User: I want to learn what makes a small binder better against a YdhG-like domain-containing protein from Bacteria. Here are the two chains, each numbered from its first residue.
Target: MNPSERIDELIAGLTDWRGKTLASLRKTILEADGEIIEEWKWMGSPVWSRDGMIAVANAHKEKVKITFTNGASLPDPDKLFNAGLGGNKWRAIDLFEGDKIDASAMKNLILAAIAFNQGKSKKKAAPAATRAKAQERKE
Starting binder: DEELEKEIKKLYKSIYANIKEEDYIDAELDVVELLKLRPDDKKAKKLKIKIKRKMKEYMKKYLAYFQ

A model of the two together, with the target as the first chain:
């Protein structure tokens, strides 16, 4: 069973507001960028990735949480993040029954996460070649 | 060293808070970061094992919707 089929089954199995919330998050994420892939990690959690991990979601008894693994490095002008605010790496959004997802703000946050991942890849690829050449000349 | 110890303390506080709230993925993200900063931290290694066990138990309960 592929990751998208596992996510389908998870959402279908959550017959209350949490399934609807996960479905809405998933739709919003996939609409933000056509090259986002779905994964199934942490022994049962939906993950969305492009050029690295973007986010992971979990349904809890009384909340749905989506965690952005590099959230502390992302602009959040609409103040969507409400968890992990003291940390240096991840941020999360805890959603409760009746909460509305701002699809436009969420898409912007997803795009910021992709841009962060792409900036990280570019930084790693470029310095190795330049550094080796510079080291040779100085020594 | 002072900045490292401050960061380690902050990560421990976050780990315990997340375990208490059953936010095991967030707790694992913190313990992984802690072990990048201090790979030989024995307490953090034990916490990583505990978090994985609790996450497995938690996921079994919720994945029962597939069965």
How does this design sit on the target?

Model: It is a 67-residue, three-helix minibinder. Helix 2 does much of the work: Ile25 packs on the target's Trp42 and Val56, Leu29 on Thr69 and Trp90, and Asp26 forms a salt bridge with Lys65. Just before that helix, Asp23 reaches the target's His60, Lys63 and Lys65. On helix 3, Met55, Lys56 and Met59 cover Met43, while Phe66 near the end of the chain rests on Leu10. Nothing here comes from a binding experiment: the structures are computed, and so is every outcome I describe.

User: Take p.Glu28Leu/p.Met55Ile/p.Lys56Tyr, one substitution on helix 2 and two on helix 3. What happens?

Model: In the template, Met55 packs on the target's Trp42 and Met43, Lys56 packs on Met43, and Glu28 only grazes Trp42. The variant comes out behind in the prediction, so the template stays. Leu28 now packs on Trp42 and Tyr56 still covers Met43, but Ile55 hardly meets either of its old partners, and Asp23 loses its hydrogen bond to His60. The shorter Ile55 side chain may give up useful contact, though the three changes can't be separated.

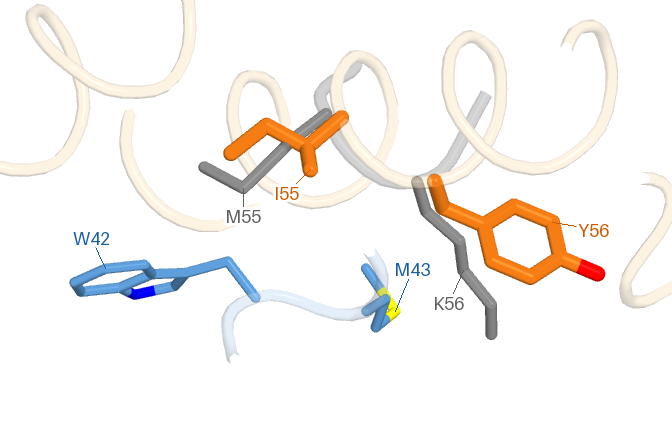
Met55 and Lys56 of the binder in gray, their replacements in p.Met55Ile/p.Lys56Tyr in orange, and the target's Trp42 and Met43 in blue. Dashes in these pictures mark polar contacts in a single prediction; the text counts only contacts that most of the models share.

User: Next is p.Glu22Asn/p.Leu29Arg. Position 22 is in the loop before helix 2, and position 29 is on the helix itself.

Model: Glu22 lies at the fringe, near the target's His60. Leu29 is more central, packed on Thr69 and Trp90. This variant is predicted to weaken binding by a large margin, and the template is kept. The model finds no pose it trusts, so there are no new contacts to read. One inference is that a charged arginine suits the greasy face of Trp90 poorly, but the pair was tested only together.

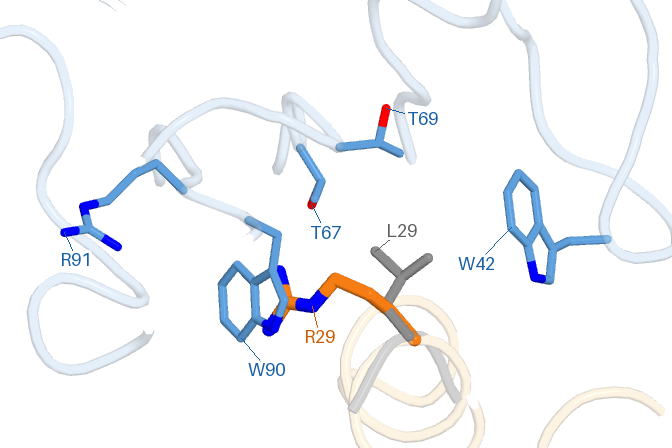
p.Leu29Arg, with the variant laid onto the earlier design's pose, near the target's Trp42, Thr67, Thr69, Trp90 and Arg91.

User: What about p.Ile25Val/p.Lys56Arg/p.Phe66Leu? All three look conservative.

Model: Ile25 packs on the target's Trp42 and Val56, Lys56 on Met43, and Phe66 on Leu10. With the three substitutions the modelled interaction gets stronger, and all of them enter the template. Val25 and Arg56 keep the same partners, while Leu66 shifts to Gly13 and Leu14. Asp26 also packs on Thr67, and Tyr62 gains a hydrogen bond to the backbone of Ala59. The contacts don't show which substitution matters most.

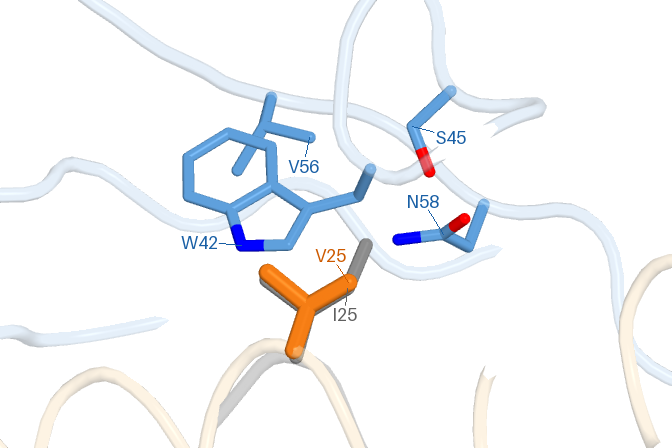
p.Ile25Val beside the target's Trp42, Ser45, Val56 and Asn58.

User: Now p.Glu7Thr/p.Asp23Gly/p.Leu66Lys, spread over helix 1 and two loops.

Model: Glu7 hydrogen-bonds to the target's Asn88. Asp23 hydrogen-bonds to His60 and pairs with Lys63 and Lys65, and Leu66 packs on Gly13 and Leu14. The variant is predicted to bind more weakly, so none of the three is carried forward. Thr7 and Gly23 keep only marginal contact, Lys66 holds on to nothing steadily, and Lys10 loses its bond to the backbone of Gly86. Glu33 does pack on Lys89. Removing a negative charge that faces two lysines is a plausible part of the loss, but not a proven one.

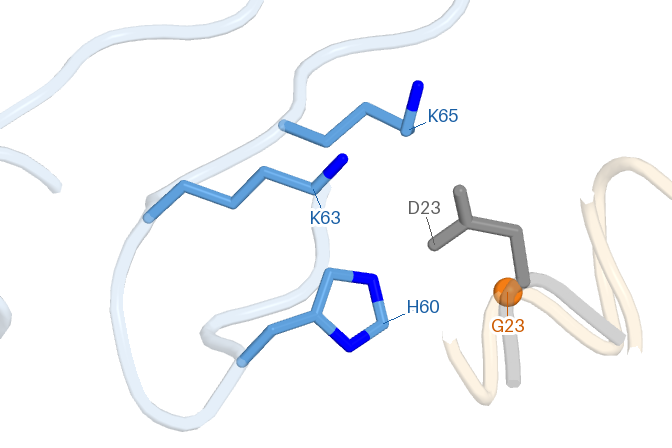
p.Asp23Gly facing the target's His60, Lys63 and Lys65.

User: And p.Asp26Tyr/p.Tyr62Val, on helices 2 and 3?

Model: Asp26 forms a salt bridge with the target's Lys65, hydrogen-bonds to Thr67 and packs against both, as well as on Trp90. Tyr62 packs on Leu10 and Ala59 and bonds to the latter's backbone. The variant falls far behind in the prediction, and the template is unchanged. No dependable pose emerges. Tyrosine cannot replace the aspartate's charge beside Lys65, which may contribute, but the valine could matter too.

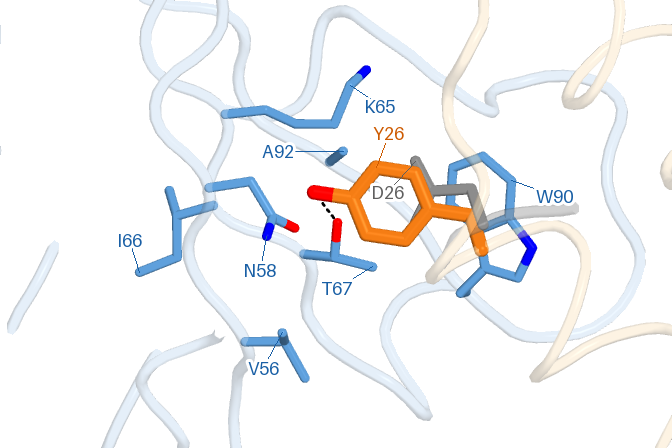
p.Asp26Tyr near the target's Val56, Asn58, Lys65, Ile66, Thr67, Trp90 and Ala92.

User: Then a single substitution on helix 3, p.Met55Arg.

Model: Met55 packs on the target's Trp42 and Met43. Swapping it for arginine is predicted to weaken binding, so methionine stays in the template. Arg55 does find polar partners, with hydrogen bonds to the backbone of Trp42 and to Ser45 and Asn58. However, its own packing on Met43 goes, and so does that of Met59. The new bonds may not repay that lost nonpolar contact.

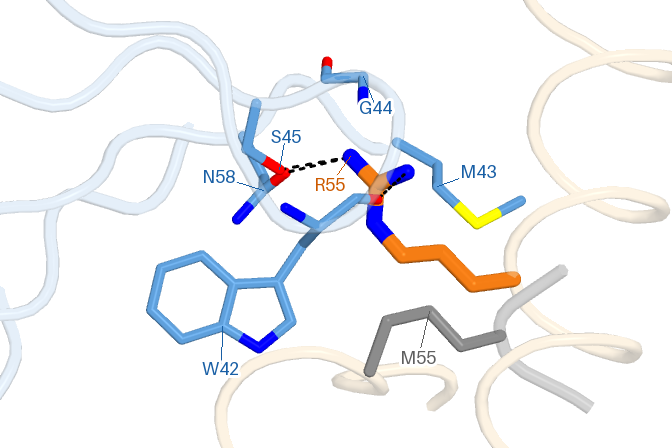
p.Met55Arg among the target's Trp42, Met43, Gly44, Ser45 and Asn58.

User: How does p.Asp23Glu/p.Leu63Phe do? The first keeps the charge, and the second adds an aromatic ring near the end of the chain.

Model: Asp23 bonds to the target's His60 and pairs with Lys63 and Lys65, while Leu63 only brushes Met43. This variant comes out ahead in the prediction, and both substitutions join the template. Glu23 still bonds to His60, pairs with Lys63 and packs on Lys65, though it sits close to the like-charged Asp94. Phe63 packs on Leu10 and Ala59, and Tyr65 now packs on Leu10 and Gly13 and bonds to Leu10's backbone. Tyr62 gives up its contacts with Ala59. The larger nonpolar surface of Phe63 is a likely help, but the pair shares the credit.

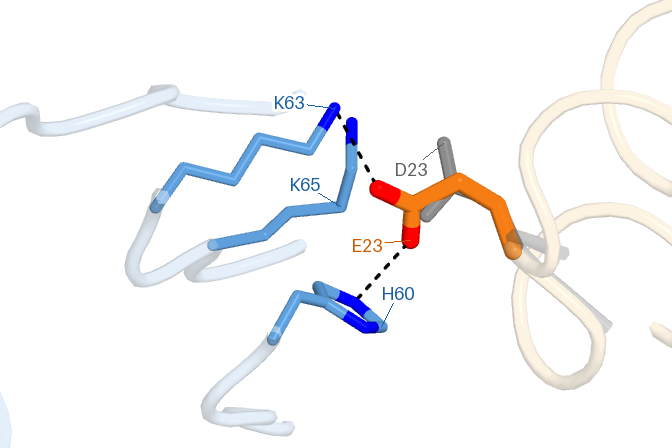
p.Asp23Glu with the target's His60, Lys63 and Lys65.

User: Next, p.Val25His/p.Glu28Phe, both on helix 2.

Model: Val25 packs on the target's Trp42 and Val56, and Glu28 now hydrogen-bonds to Trp42. The modelled interaction gets much weaker, and the template stands. Again there is no pose to rely on, so the contacts cannot explain the drop or divide it between the two positions.

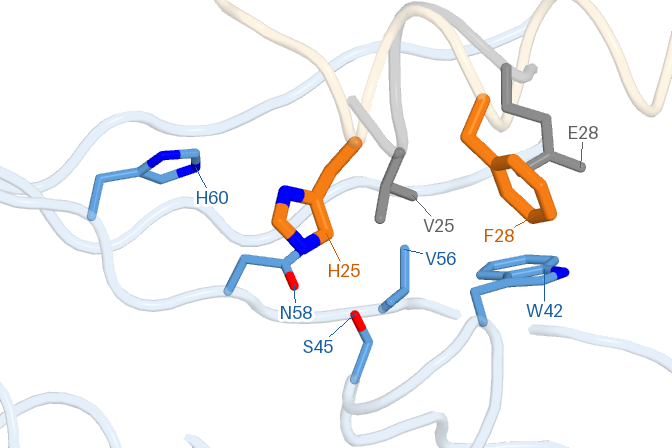
p.Val25His/p.Glu28Phe beside the target's Trp42, Ser45, Val56, Asn58 and His60.

User: What if only p.Glu28Phe is made?

Model: The residue being replaced is the same Glu28, bonded to the target's Trp42. On its own, the substitution is still predicted to bind far more weakly, so glutamate remains. Phe28 does pack on Trp42, but Glu23 stops packing on His60, Met55 comes off Met43, and Tyr65 loses its bond to Leu10's backbone. The bulky ring may disturb its surroundings.

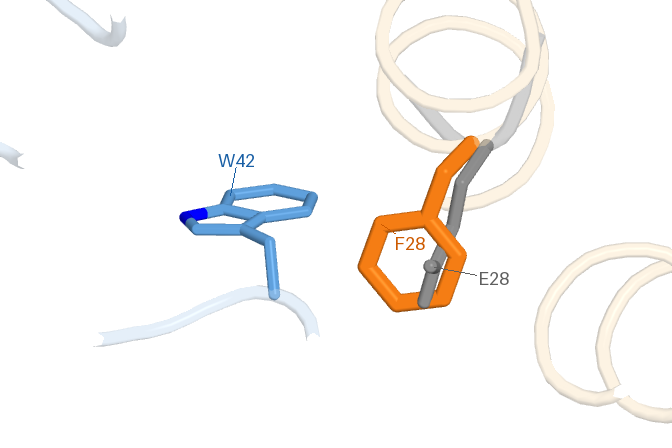
p.Glu28Phe against the target's Trp42.

User: Try p.Met55Arg again, this time on the template with Glu23 and Phe63.

Model: Met55 still packs on the target's Trp42 and Met43. Here the arginine is predicted to strengthen binding, the reverse of its earlier result, and it enters the template. It makes the same hydrogen bonds, to Trp42's backbone, Ser45 and Asn58, but this time it also packs on Met43. Keeping that contact alongside the polar ones may be what differs. The lesson is that a substitution's value depends on the design around it.

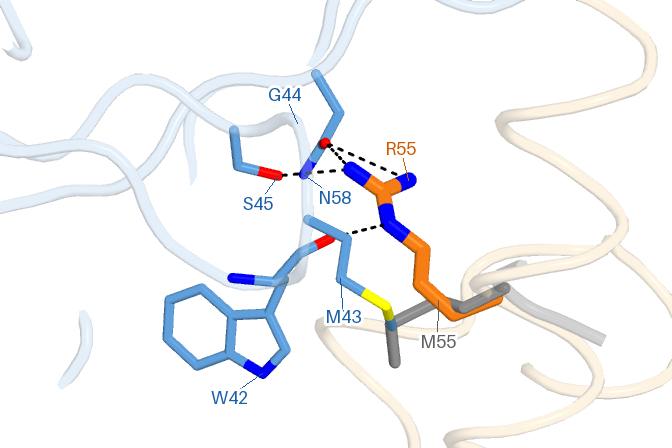
p.Met55Arg on the later template, with the target's Trp42, Met43, Gly44, Ser45 and Asn58.

User: Now p.Asp1Ser/p.Tyr65Phe, near the two ends of the chain.

Model: Asp1 has no steady contact. Tyr65 packs on the target's Leu10 and Gly13 and bonds to Leu10's backbone. The prediction puts the variant level with the template, which is kept. Phe65 loses the hydrogen bond but also packs on Leu14, as does Phe63. The added nonpolar contact may offset the lost bond.

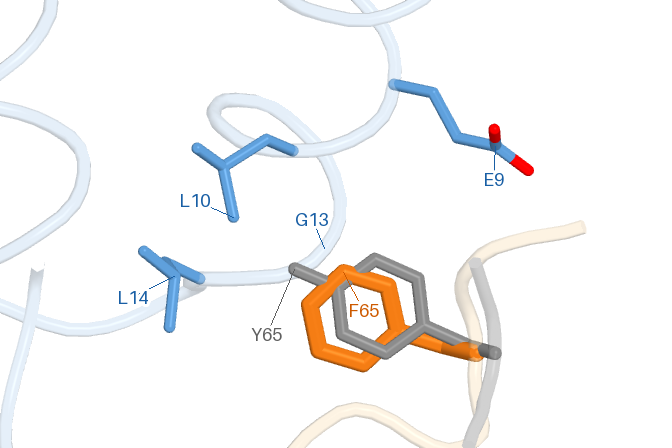
p.Tyr65Phe near the target's Glu9, Leu10, Gly13 and Leu14.

User: And p.Val25Phe alone?

Model: Val25 packs on the target's Trp42 and Val56. Phenylalanine there comes out far behind in the prediction, so valine stays. Phe25 keeps both partners and adds Thr67, and Glu23 pairs with Lys65. Even so, Glu28 loses its bond to Trp42, Leu29 its packing there, and Arg55 its packing on Met43. The ring is probably too large for this spot, gaining contact itself while its neighbors lose theirs.

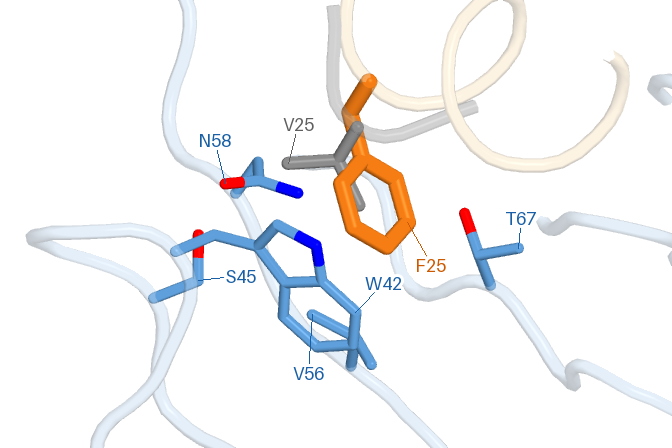
p.Val25Phe with the target's Trp42, Ser45, Val56, Asn58 and Thr67.

User: Consider p.Lys36Glu/p.Lys43Glu/p.Tyr65Phe, which reverses two charges.

Model: Neither lysine holds a steady contact, while Tyr65 has its packing and its backbone bond at the target's Leu10. Predicted binding is essentially unchanged, and the template remains. Glu36 forms a salt bridge with the target's Lys89, Glu43 touches nothing, and Phe65 again trades its bond for packing on Leu14. An exposed salt bridge often adds little, which would fit.

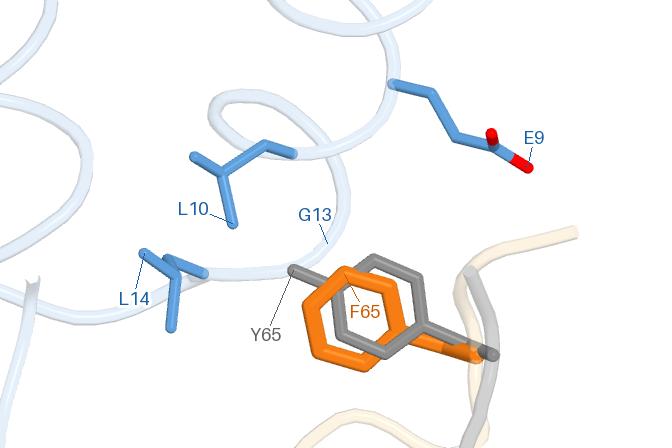
p.Tyr65Phe, from the variant with both lysine changes, near the target's Glu9, Leu10, Gly13 and Leu14.

User: What does p.Glu7Met do on helix 1?

Model: Glu7 hydrogen-bonds to the target's Asn88 and packs on it. Losing that costs nothing noticeable: the variant is predicted to bind about as tightly as the template, which is retained. Met7 barely meets Asn88, so this bond probably contributes little.

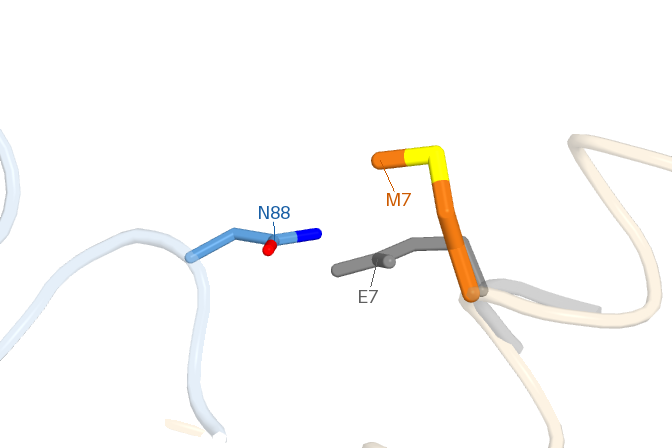
p.Glu7Met beside the target's Asn88.

User: Then p.Glu21Gly/p.Glu28Leu/p.Lys36Glu?

Model: Glu21 and Lys36 lack steady contacts, and Glu28 bonds to the target's Trp42. The modelled interaction neither gains nor loses noticeably, and the template is unchanged. Leu28 packs on Trp42, Glu36 pairs with Lys89, and Glu23 pairs with Lys65. Lys52 also packs on Met43, and Arg55 bonds to Gly44's backbone. Leucine's packing may make up for the lost bond, but gains elsewhere could be hiding a cost.

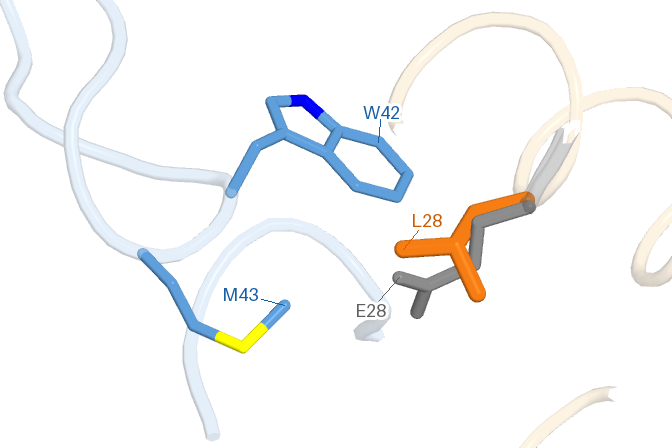
p.Glu28Leu with the target's Trp42 and Met43.

User: And p.Leu66Phe, which restores the starting residue?

Model: Leu66 now packs on the target's Glu9, Leu10 and Trp40. Putting phenylalanine back is predicted to weaken binding greatly, so leucine stays. Phe66 packs only on Leu14, Phe63 leaves Ala59, and Tyr65 loses both its bond and its packing at Leu10. The larger ring seems to crowd this cluster.

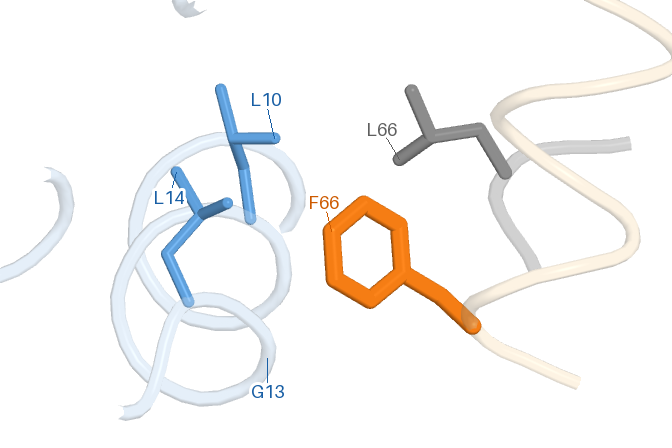
p.Leu66Phe, with the old binder laid onto the new pose, near the target's Leu10, Gly13 and Leu14.

User: Which design stands at the end, and what does it teach?

Model: The last template is the overall best, predicted to bind far more tightly than the start. It carries p.Asp23Glu/p.Ile25Val/p.Met55Arg/p.Lys56Arg/p.Leu63Phe/p.Phe66Leu.
Final binder: DEELEKEIKKLYKSIYANIKEEEYVDAELDVVELLKLRPDDKKAKKLKIKIKRKRREYMKKYFAYLQ

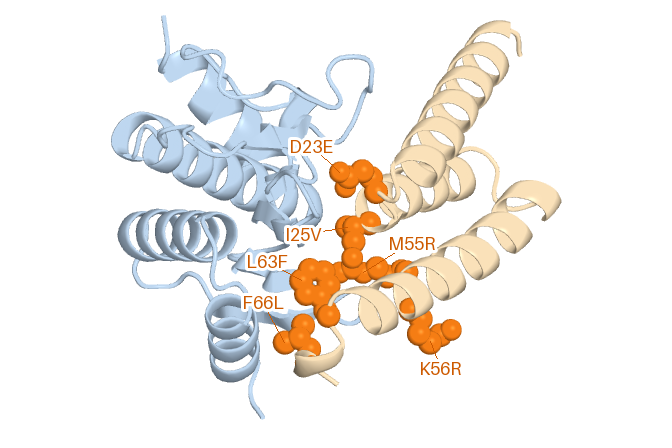
The whole final complex, target in pale blue and binder in pale orange, with the side chains that differ from the start as orange spheres.

User: So what does this target want from a binder?

Model: The predictions favor a compact nonpolar residue at 25, against the target's Trp42 and Val56; phenylalanine there is costly. They favor leucine at 29, facing Thr69 and Trp90, and acids at 23 and 26, facing His60 and the lysines, although the losing changes at 23, 26 and 29 were all tested in combinations. At 28, glutamate serves well and phenylalanine does not, while leucine's results are mixed and always came with other changes. Arginine at 55 pays off when it bonds around Trp42 and also covers Met43, as it does beside Glu23 and Phe63. Near the end of the chain, an aromatic at 63 and leucine at 66 suit the Leu10 patch, with the evidence firmer for 66. Positions 7 and 65 look tolerant, and a salt bridge from 36 to Lys89 brings no visible gain. Above all, avoid bulky rings at 25, 28 and 66, where one new contact seems to come at its neighbors' expense.